Q: How does a small protein hold on to a site that combines an exposed strand, whose backbone needs hydrogen-bond partners, with a helical surface mixing greasy, polar and charged side chains? That is the problem posed by this bacterial acyl-CoA thioesterase.

The target sequence is: MNSDENKRIIETSFHVRYAETDAMAVVHHANYLIYFEEGRSQYMRDIGSDYAHIEASGFQLPVTETGIRYVGSLRYGQLATVRTWLEENRSRRVTFAYEVMNNESDKVLVSGFTRHVWTDTKGRVTRMPEEWKKLFESNFPA

The starting minibinder is: DYVRIFYTDEEVRIEATVEEGGKTAKMPPAEIPNELLRQMDDPKMYILQTVMRLMDEGLAIINQ

Predicted structure:
């Protein structure tokens, strides 16, 4: 019914910097992992948290898997947009999804996901803490 | 092109597939033991550099 209208998508934009590119001014494939991290960090800030708060609360949210599909590329000086959303929210795991595009185009150049597990400070898998359960749920309007 | 990274209890495993001009190179996975990563000053950077090496090697295979 209203599938896509109920998810929160956070857009993070920036100009591609020379240091992120190869000699042909094309963004290195590995650098999109950093773009995903920037988008994910902005998502957390926009919902009212951040990774520092998670760690201060005695938890960690490490990545267990990343997948990336490249169908195009960004170049130095382009205005890039990273679209980030929660793809899956489970009792012990979350998945973020990403789309990277040139801001002046609707064409997705790179897409992917990161899977994460909640752990305590010793790396043991835990349930999502109630604070973040409420926070994520309140950011999926019905 | 396609990259998949798994973070397991024993290692980080990196799978890469390079595609260009209708040709495909599916690289043998890079497997970095966690013990080795713990000895490094910047293990995150080493993982990123490994992804770049696999992509460069795959492209070289395609262009042979």
């Amino acid at each position: 019914m209203n599938s896509d209208e109920n998810k929160r998508i956070i857009e993070t934009s920036f100009h591609v910097r020379y240091a992120e590119t190869d000699a042909m001014a094309v963004v290195h494939h590995a650098n999109y992992l950093i773009y995903f991290e920037e988008g994910r960090s902005q998502y957390m800030r926009d919902i009212g948290s951040d990774y520092a708060h998670i760690e201060a609360s005695g938890f960690q949210l490490p990545v267990t898997e990343t997948g990336i599909r490249y169908v195009g590329s960004l170049r130095y000086g382009q205005l890039a947009t990273v679209r980030t959303w929660l793809e899956e929210n489970r009792s012990r795991r979350v998945t973020f999804a990403y789309e990277v595009m040139n801001n002046e185009s609707d064409k997705v150049l790179v897409s992917g996901f990161t899977r994460h597990v909640w752990t305590d400070t010793k790396g043991r898998v835990t349930r999502m803490p109630e604070e973040w359960k409420k926070l994520f749920e309140s950011n999926f309007p019905a | 092109d396609y990259v998949r990274i798994f973070y397991t209890d024993e290692e980080v495993r990196i799978e890469a597939t390079v595609e260009e001009g209708g040709k495909t190179a599916k690289m043998p996975p890079a497997e970095i033991p966690n013990e080795l990563l713990r000895q490094m000053d910047d293990p995150k950077m080493y993982i990123l550099q490994t992804v770049m090496r696999l992509m460069d090697e795959g492209l070289a295979i395609i262009n042979q």

A: The binder pairs its first strand with the target's strand and lays its second helix against the helical surface. All structures and outcomes here are computed predictions, with no measured affinities behind them. Each candidate carries a swap and is compared with the parent, meaning the best design so far.

Q: The binder's Tyr7 rests against target Val63 and Thr64, and its backbone pairs with that of Thr64. If we introduce Tyr7Ala, what happens to binding?

A: Predicted binding decreases, so the parent stays. No reliable placement emerges for this candidate, leaving no new contacts to describe. Plausibly, a methyl group cannot cover the surface that the ring does.

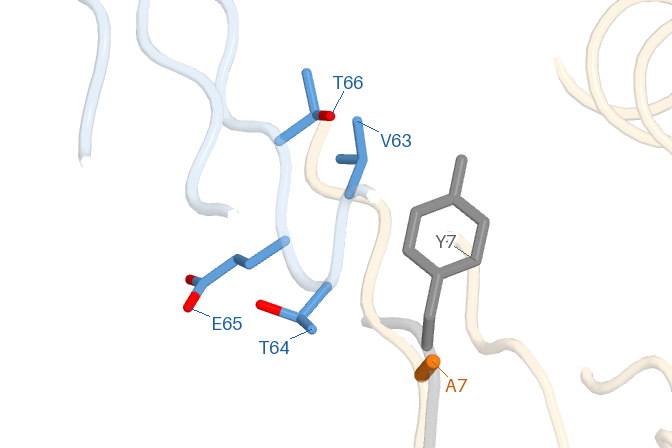
Tyr7Ala is shown with the old side chain in gray, the new one in orange, and target Val63, Thr64, Glu65 and Thr66 in blue. Each close-up shows one of several predicted models, with close polar atoms joined by dashes; some don't hold up in repeat predictions, and the text doesn't count them.

Q: On the binder's second helix, Leu48 touches target Ala30, Leu33 and Ile34. Does Leu48Phe undermine what the parent does well?

A: No, it is predicted to build on it, and Phe48 is carried forward. The ring keeps those neighbors and also reaches target Asn31, although binder Met52 loses touch with target Ala30. A broader hydrophobic side chain probably covers this mostly nonpolar patch more fully.

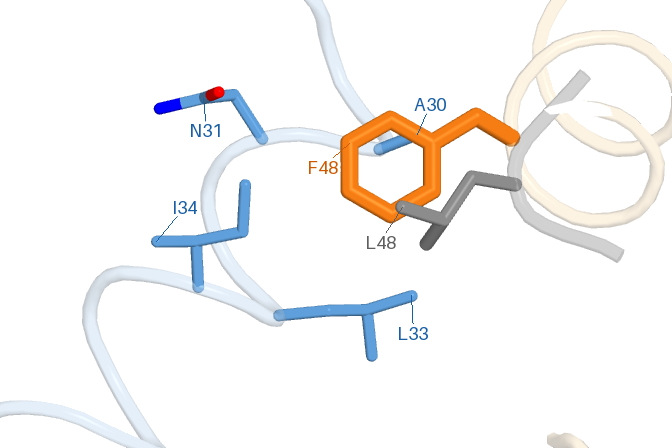
Leu48Phe is shown beside target Ala30, Asn31, Leu33 and Ile34.

Q: Back at the tyrosine lying on target Val63 and Thr64, what is the verdict on Tyr7Thr: tighter, looser or the same?

A: Looser, by prediction. Threonine keeps the backbone hydrogen bond to target Thr64 but gives up the side-chain packing. It generally suits strands, yet here it seems too short to replace the ring.

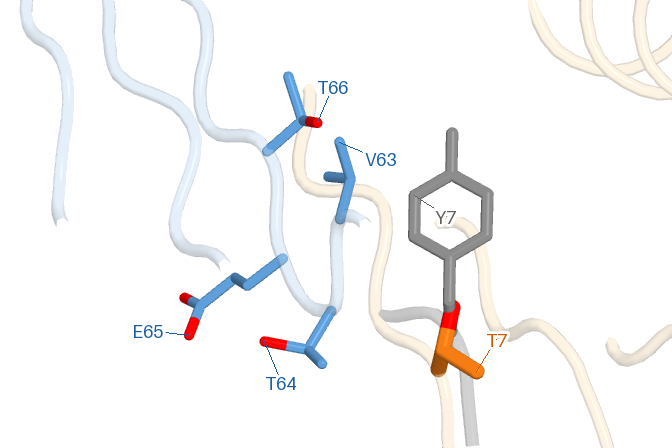
Tyr7Thr is shown along the target stretch from Val63 to Thr66.

Q: Suppose that same ring over target Val63 and Thr64 gives way to a charge, with Tyr7Glu. What happens to binding?

A: Binding is expected to decrease. Again the backbone bond to target Thr64 survives while the packing disappears, and a new contact between binder Tyr2 and target Gly67 does not make up for it. A carboxylate, which prefers water, is probably a poor substitute for an aromatic face.

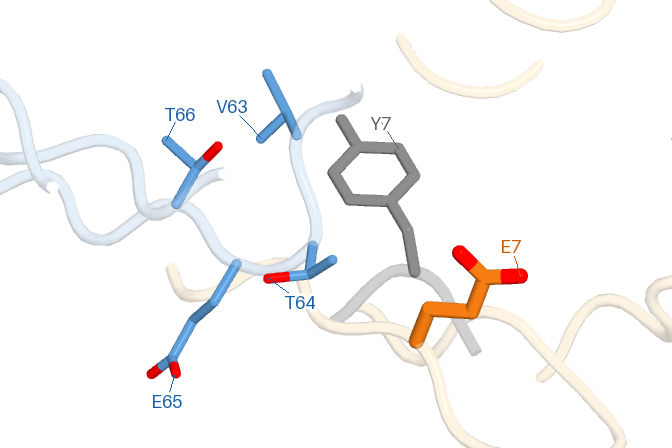
Tyr7Glu is shown with target Val63, Thr64, Glu65 and Thr66.

Q: Tyr7Leu offers target Val63 and Thr64 a hydrophobic replacement for the ring. Does that undermine the parent's hold?

A: Yes, it undermines the modelled hold. Leucine keeps both the backbone bond and the packing with target Thr64, but misses Val63. Elsewhere, binder Ile5 leaves target Leu33, and the salt bridge from binder Lys44 to target Glu37 is lost. Greasiness alone appears insufficient without tyrosine's reach and shape.

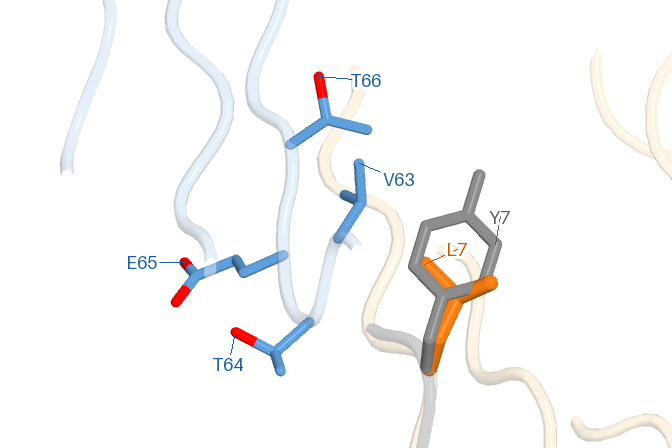
Tyr7Leu is shown next to target Val63 through Thr66.

Q: Binder Val3 pairs its backbone with target Ile68 and leans on target Tyr70. Is Val3Trp tighter, looser or the same?

A: Much looser in the predictions, with no dependable bound arrangement. Contacts therefore cannot supply the reason, but the bulky indole may not fit where valine sits, and could disrupt the strand pairing.

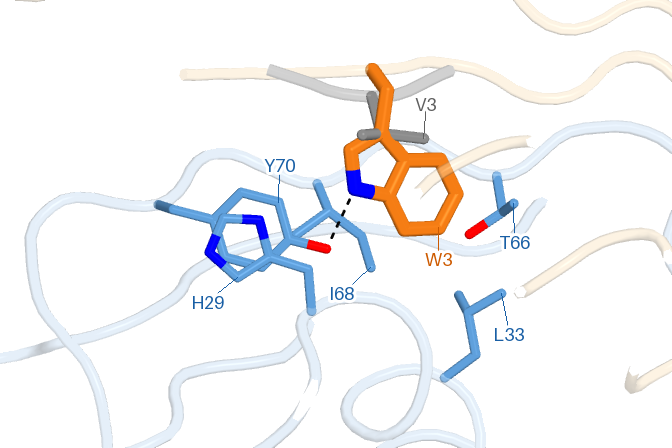
Val3Trp is shown among target His29, Leu33, Thr66, Ile68 and Tyr70.

Q: Further along the binder strand, Ile5 touches target Leu33 and makes a backbone hydrogen bond with target Thr66. What does Ile5Met do to binding?

A: Computed binding decreases. Methionine keeps the same partners, so the contacts do not explain the drop. One possibility is that isoleucine, branched close to the backbone, steadies the strand better than flexible methionine.

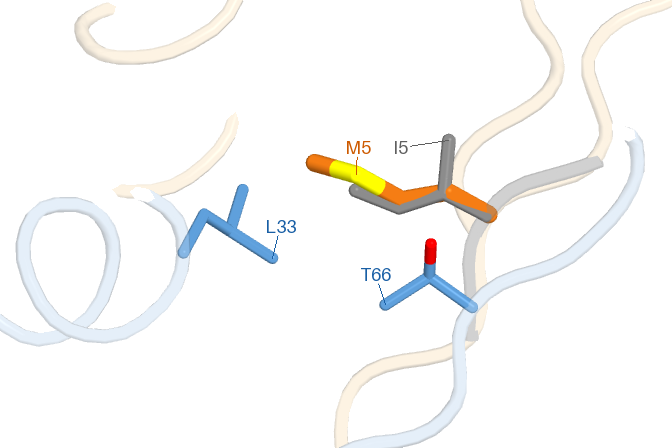
Ile5Met is shown with target Leu33 and Thr66.

Q: Met55, on the binder's second helix, lies against target His29. Does Met55Asn undercut the parent?

A: Yes, the prediction is that it does. Asparagine forms a hydrogen bond to target His29, but the packing goes, as does the bond from binder Asp1 to that histidine. The swap seems to exchange one polar partner for another while sacrificing useful nonpolar contact.

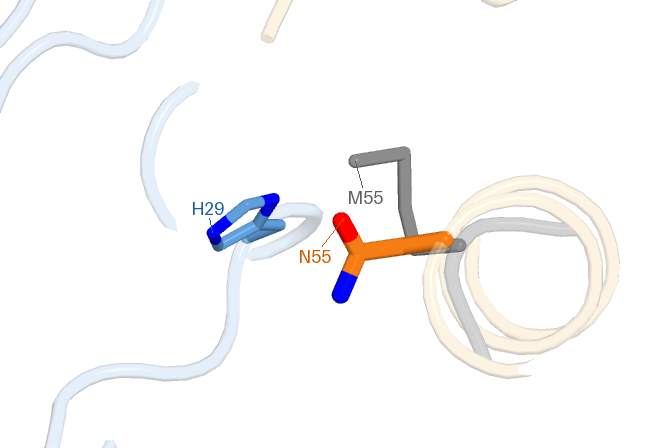
Met55Asn is shown beside target His29.

Q: Binder Arg4 lies along target Glu65 and forms a salt bridge with it, but is also near the like charge of target Arg115. What is your verdict on Arg4Met?

A: Looser, as modelled. Methionine settles against target Glu65, Thr66, Gly67 and Phe113, with no charge to pair. The salt bridge is apparently worth more than the added packing and the relief from repulsion.

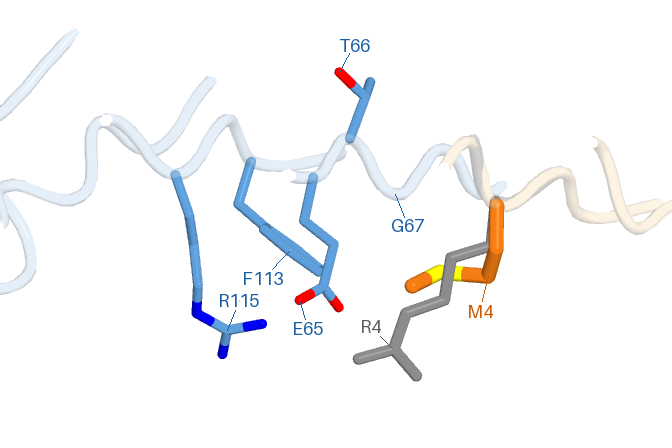
Arg4Met is shown with target Glu65, Thr66, Gly67, Phe113 and Arg115.

Q: And if Arg4Tyr replaces that arginine and its bridge to target Glu65 with a ring, what happens?

A: Predicted binding decreases. Tyrosine meets target Gly67 and Phe113 but no longer engages Glu65, and binder Tyr2 loses its packing against target Ile68. Together with methionine, this suggests that the positive charge matters here.

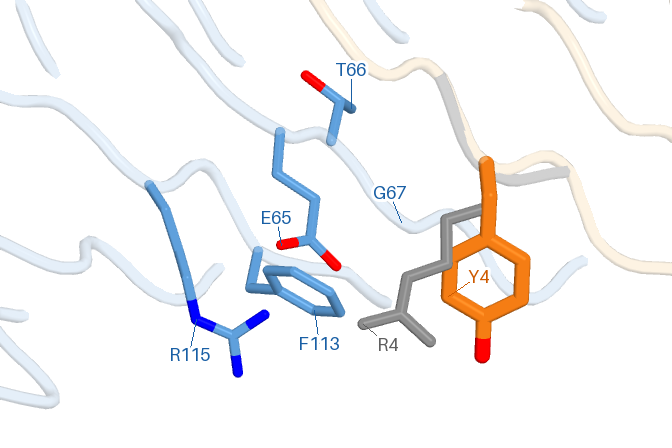
Arg4Tyr is shown near target Glu65, Gly67, Phe113 and Arg115.

Q: Tyr7Val puts a small, branched side chain where the ring covers target Val63 and Thr64. Does it undermine the parent?

A: Yes, predicted binding weakens, and the candidate has no trustworthy placement on the target. Valine favors strands, as threonine does, so the likely shortfall is again reach. Tyr7 stays.

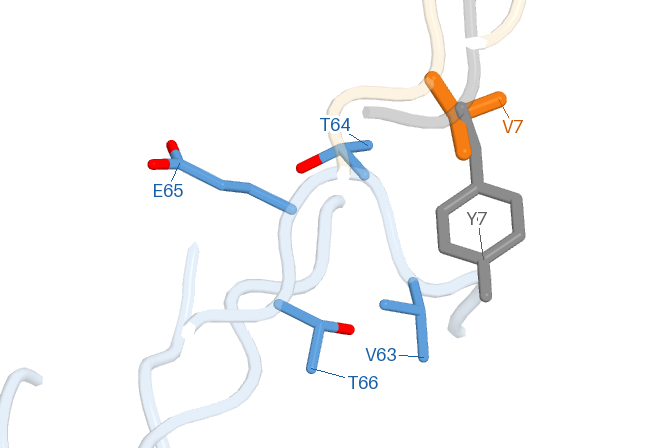
Tyr7Val is shown alongside target Val63 through Thr66.

Q: In the parent's second helix, Met52 rests on target His28. Tighter, looser or the same with Met52Gln?

A: Tighter, by prediction, and Gln52 joins Phe48 in the parent. Glutamine still rests on target His28 and adds a hydrogen bond to the backbone of target His29. Binder Arg4 also gains contact with target Phe113. Glutamine probably suits this spot because it has roughly methionine's length but ends in an amide that can satisfy a backbone group.

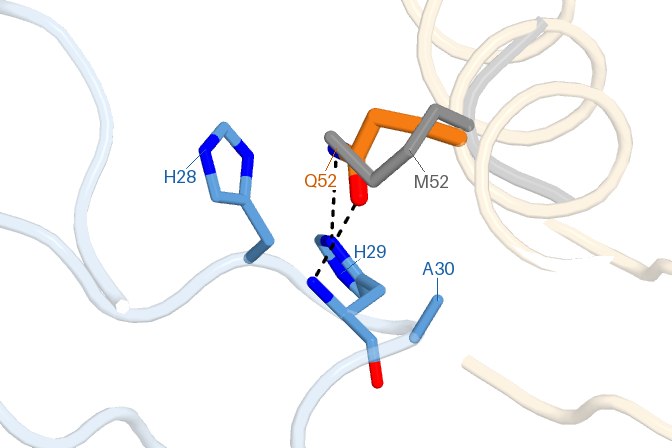
Met52Gln is shown with target His28, His29 and Ala30.

Q: That glutamine now touches target His28 and bonds to the His29 backbone. What happens to binding with Gln52Ala?

A: Computed binding decreases sharply. Alanine only grazes target Ala30, and the binder shifts. The backbone of binder Asp1 pairs with target Ile68 instead of Tyr70, binder Val3 loses both of those residues, and binder Tyr2 moves onto target Glu65. A long side chain at position 52 may thus help to position the whole binder, strand included. Gln52 stays.

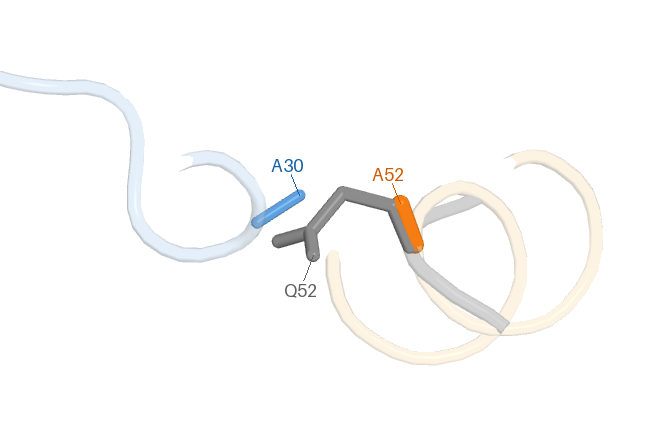
Gln52Ala is shown near target Ala30, with the old binder laid onto the new pose.

Q: Leu59, further along the same binder helix, has no lasting contact with the target. Does Leu59Glu undermine anything?

A: No, it builds on the parent's predicted binding, and Glu59 is kept. The glutamate only brushes target His29, so the contacts explain little. A polar side chain may simply be more comfortable than leucine at the rim of the interface, near a histidine.

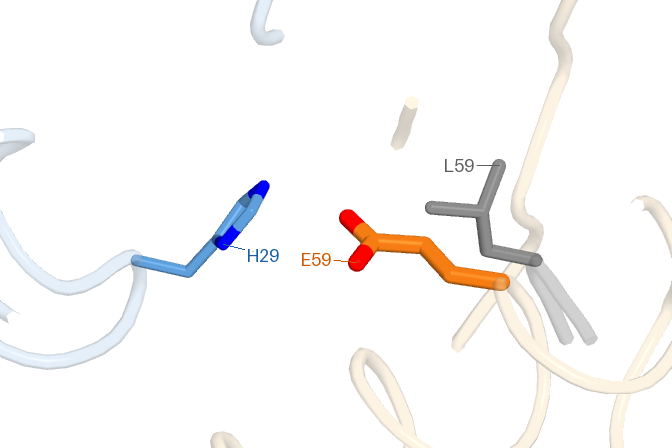
Leu59Glu is shown with target His29.

Q: Binder Tyr2 now only skims target Ile68, Arg69 and Tyr70. What is the verdict on Tyr2Glu?

A: About the same in the predictions, so the parent keeps Tyr2. Glutamate lies against target Arg69 and forms a salt bridge with it. The cost of drawing both charges away from water may cancel their attraction.

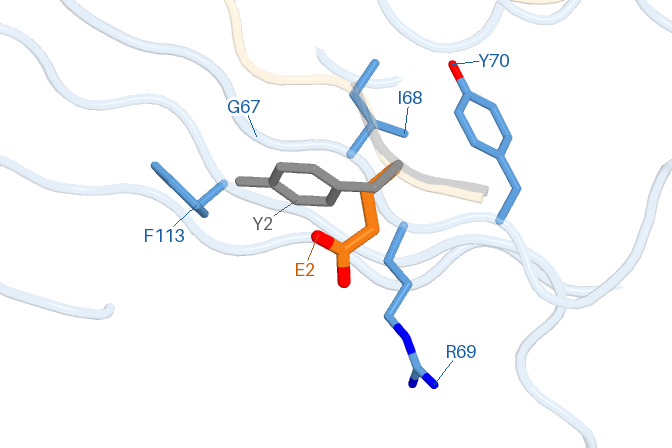
Tyr2Glu is shown with target Gly67, Ile68, Arg69, Tyr70 and Phe113.

Q: Binder Asp1 hydrogen-bonds to target His29, and both touches target Tyr70 and pairs with its backbone. If we introduce Asp1Ser, what happens?

A: Predicted binding increases, and Ser1 enters the parent. Serine keeps the interactions with target Tyr70 but lets go of His29. Binder Glu59 now hydrogen-bonds to that histidine, and binder Met55 reaches target Tyr70. A small, neutral side chain probably leaves the histidine free for Glu59 and lets the helix settle.

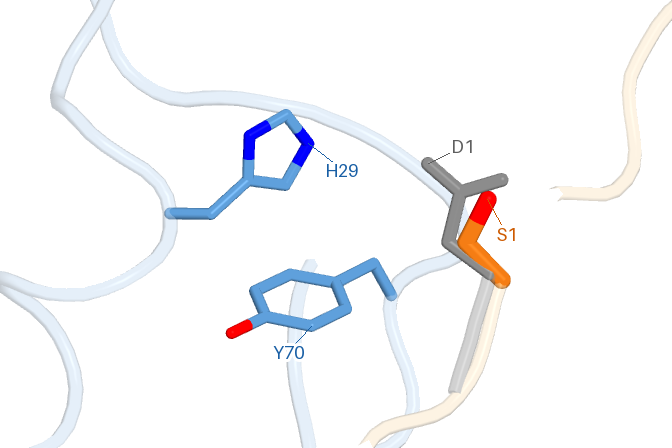
Asp1Ser is shown beside target His29 and Tyr70.

Q: With that serine lying against target Tyr70 and paired to its backbone, does Ser1Leu undermine the parent?

A: Yes, and the predicted loss is large. Leucine preserves the same interactions with target Tyr70, but the bond from binder Glu59 to target His29 disappears. Its bulk may disturb that corner, though the lost bond may not explain the whole drop. Ser1 stays.

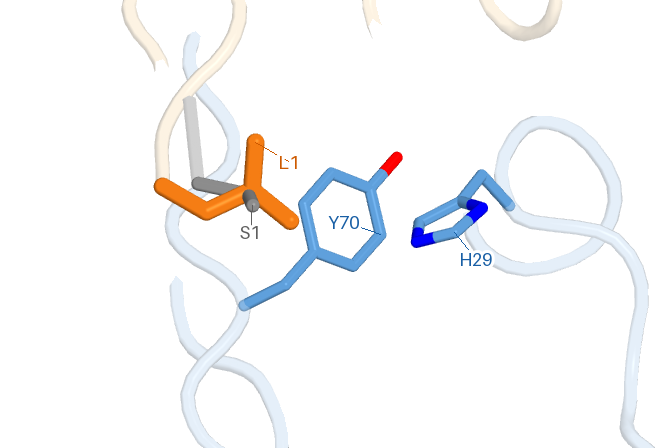
Ser1Leu is shown beside target His29 and Tyr70.

Q: Which design comes out best overall?

A: The one carrying Asp1Ser/Leu48Phe/Met52Gln/Leu59Glu. It is predicted to bind far better than the starting design, and its interface is modelled with confidence.

Its sequence is: SYVRIFYTDEEVRIEATVEEGGKTAKMPPAEIPNELLRQMDDPKMYIFQTVQRLMDEGEAIINQ

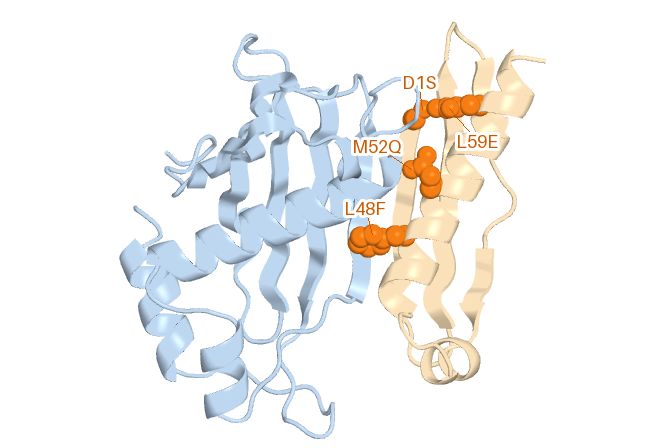
The whole final complex is shown with the target in pale blue, the binder in pale orange, and the side chains that differ from the start as orange spheres.

Q: So what does this target want from a binder?

A: The predictions favor a strand whose positions 1, 3, 5 and 7 pair with the backbones of target Tyr70, Ile68, Thr66 and Thr64, respectively. Among the side chains compared, they prefer small, neutral serine at 1, compact valine at 3, branched isoleucine at 5 and the tyrosine ring at 7. Between these, binder Arg4 supplies a positive charge for target Glu65, which binder Phe6 also touches.

On the helix, they favor an aromatic ring at 48 over target Ala30 and Ile34, and a long amide at 52 reaching the backbone of target His29 and Ala30. Methionine at 55 packs against target His29 and Tyr70, while glutamate at 59 bonds to that histidine. Binder Lys44 pairs with target Glu37 and binder Val51 touches target Ala30, though no swap tests either.

The predictions argue against bulk at binder positions 1 and 3, shortening 52 or 55, a flexible replacement at 5, and giving up the ring at 7 or the charge at 4. They also caution against prizing a new contact for its own sake: a salt bridge from position 2 leaves expected binding about level, and a hydrogen bond from position 55 does not appear to repay the interactions it displaces.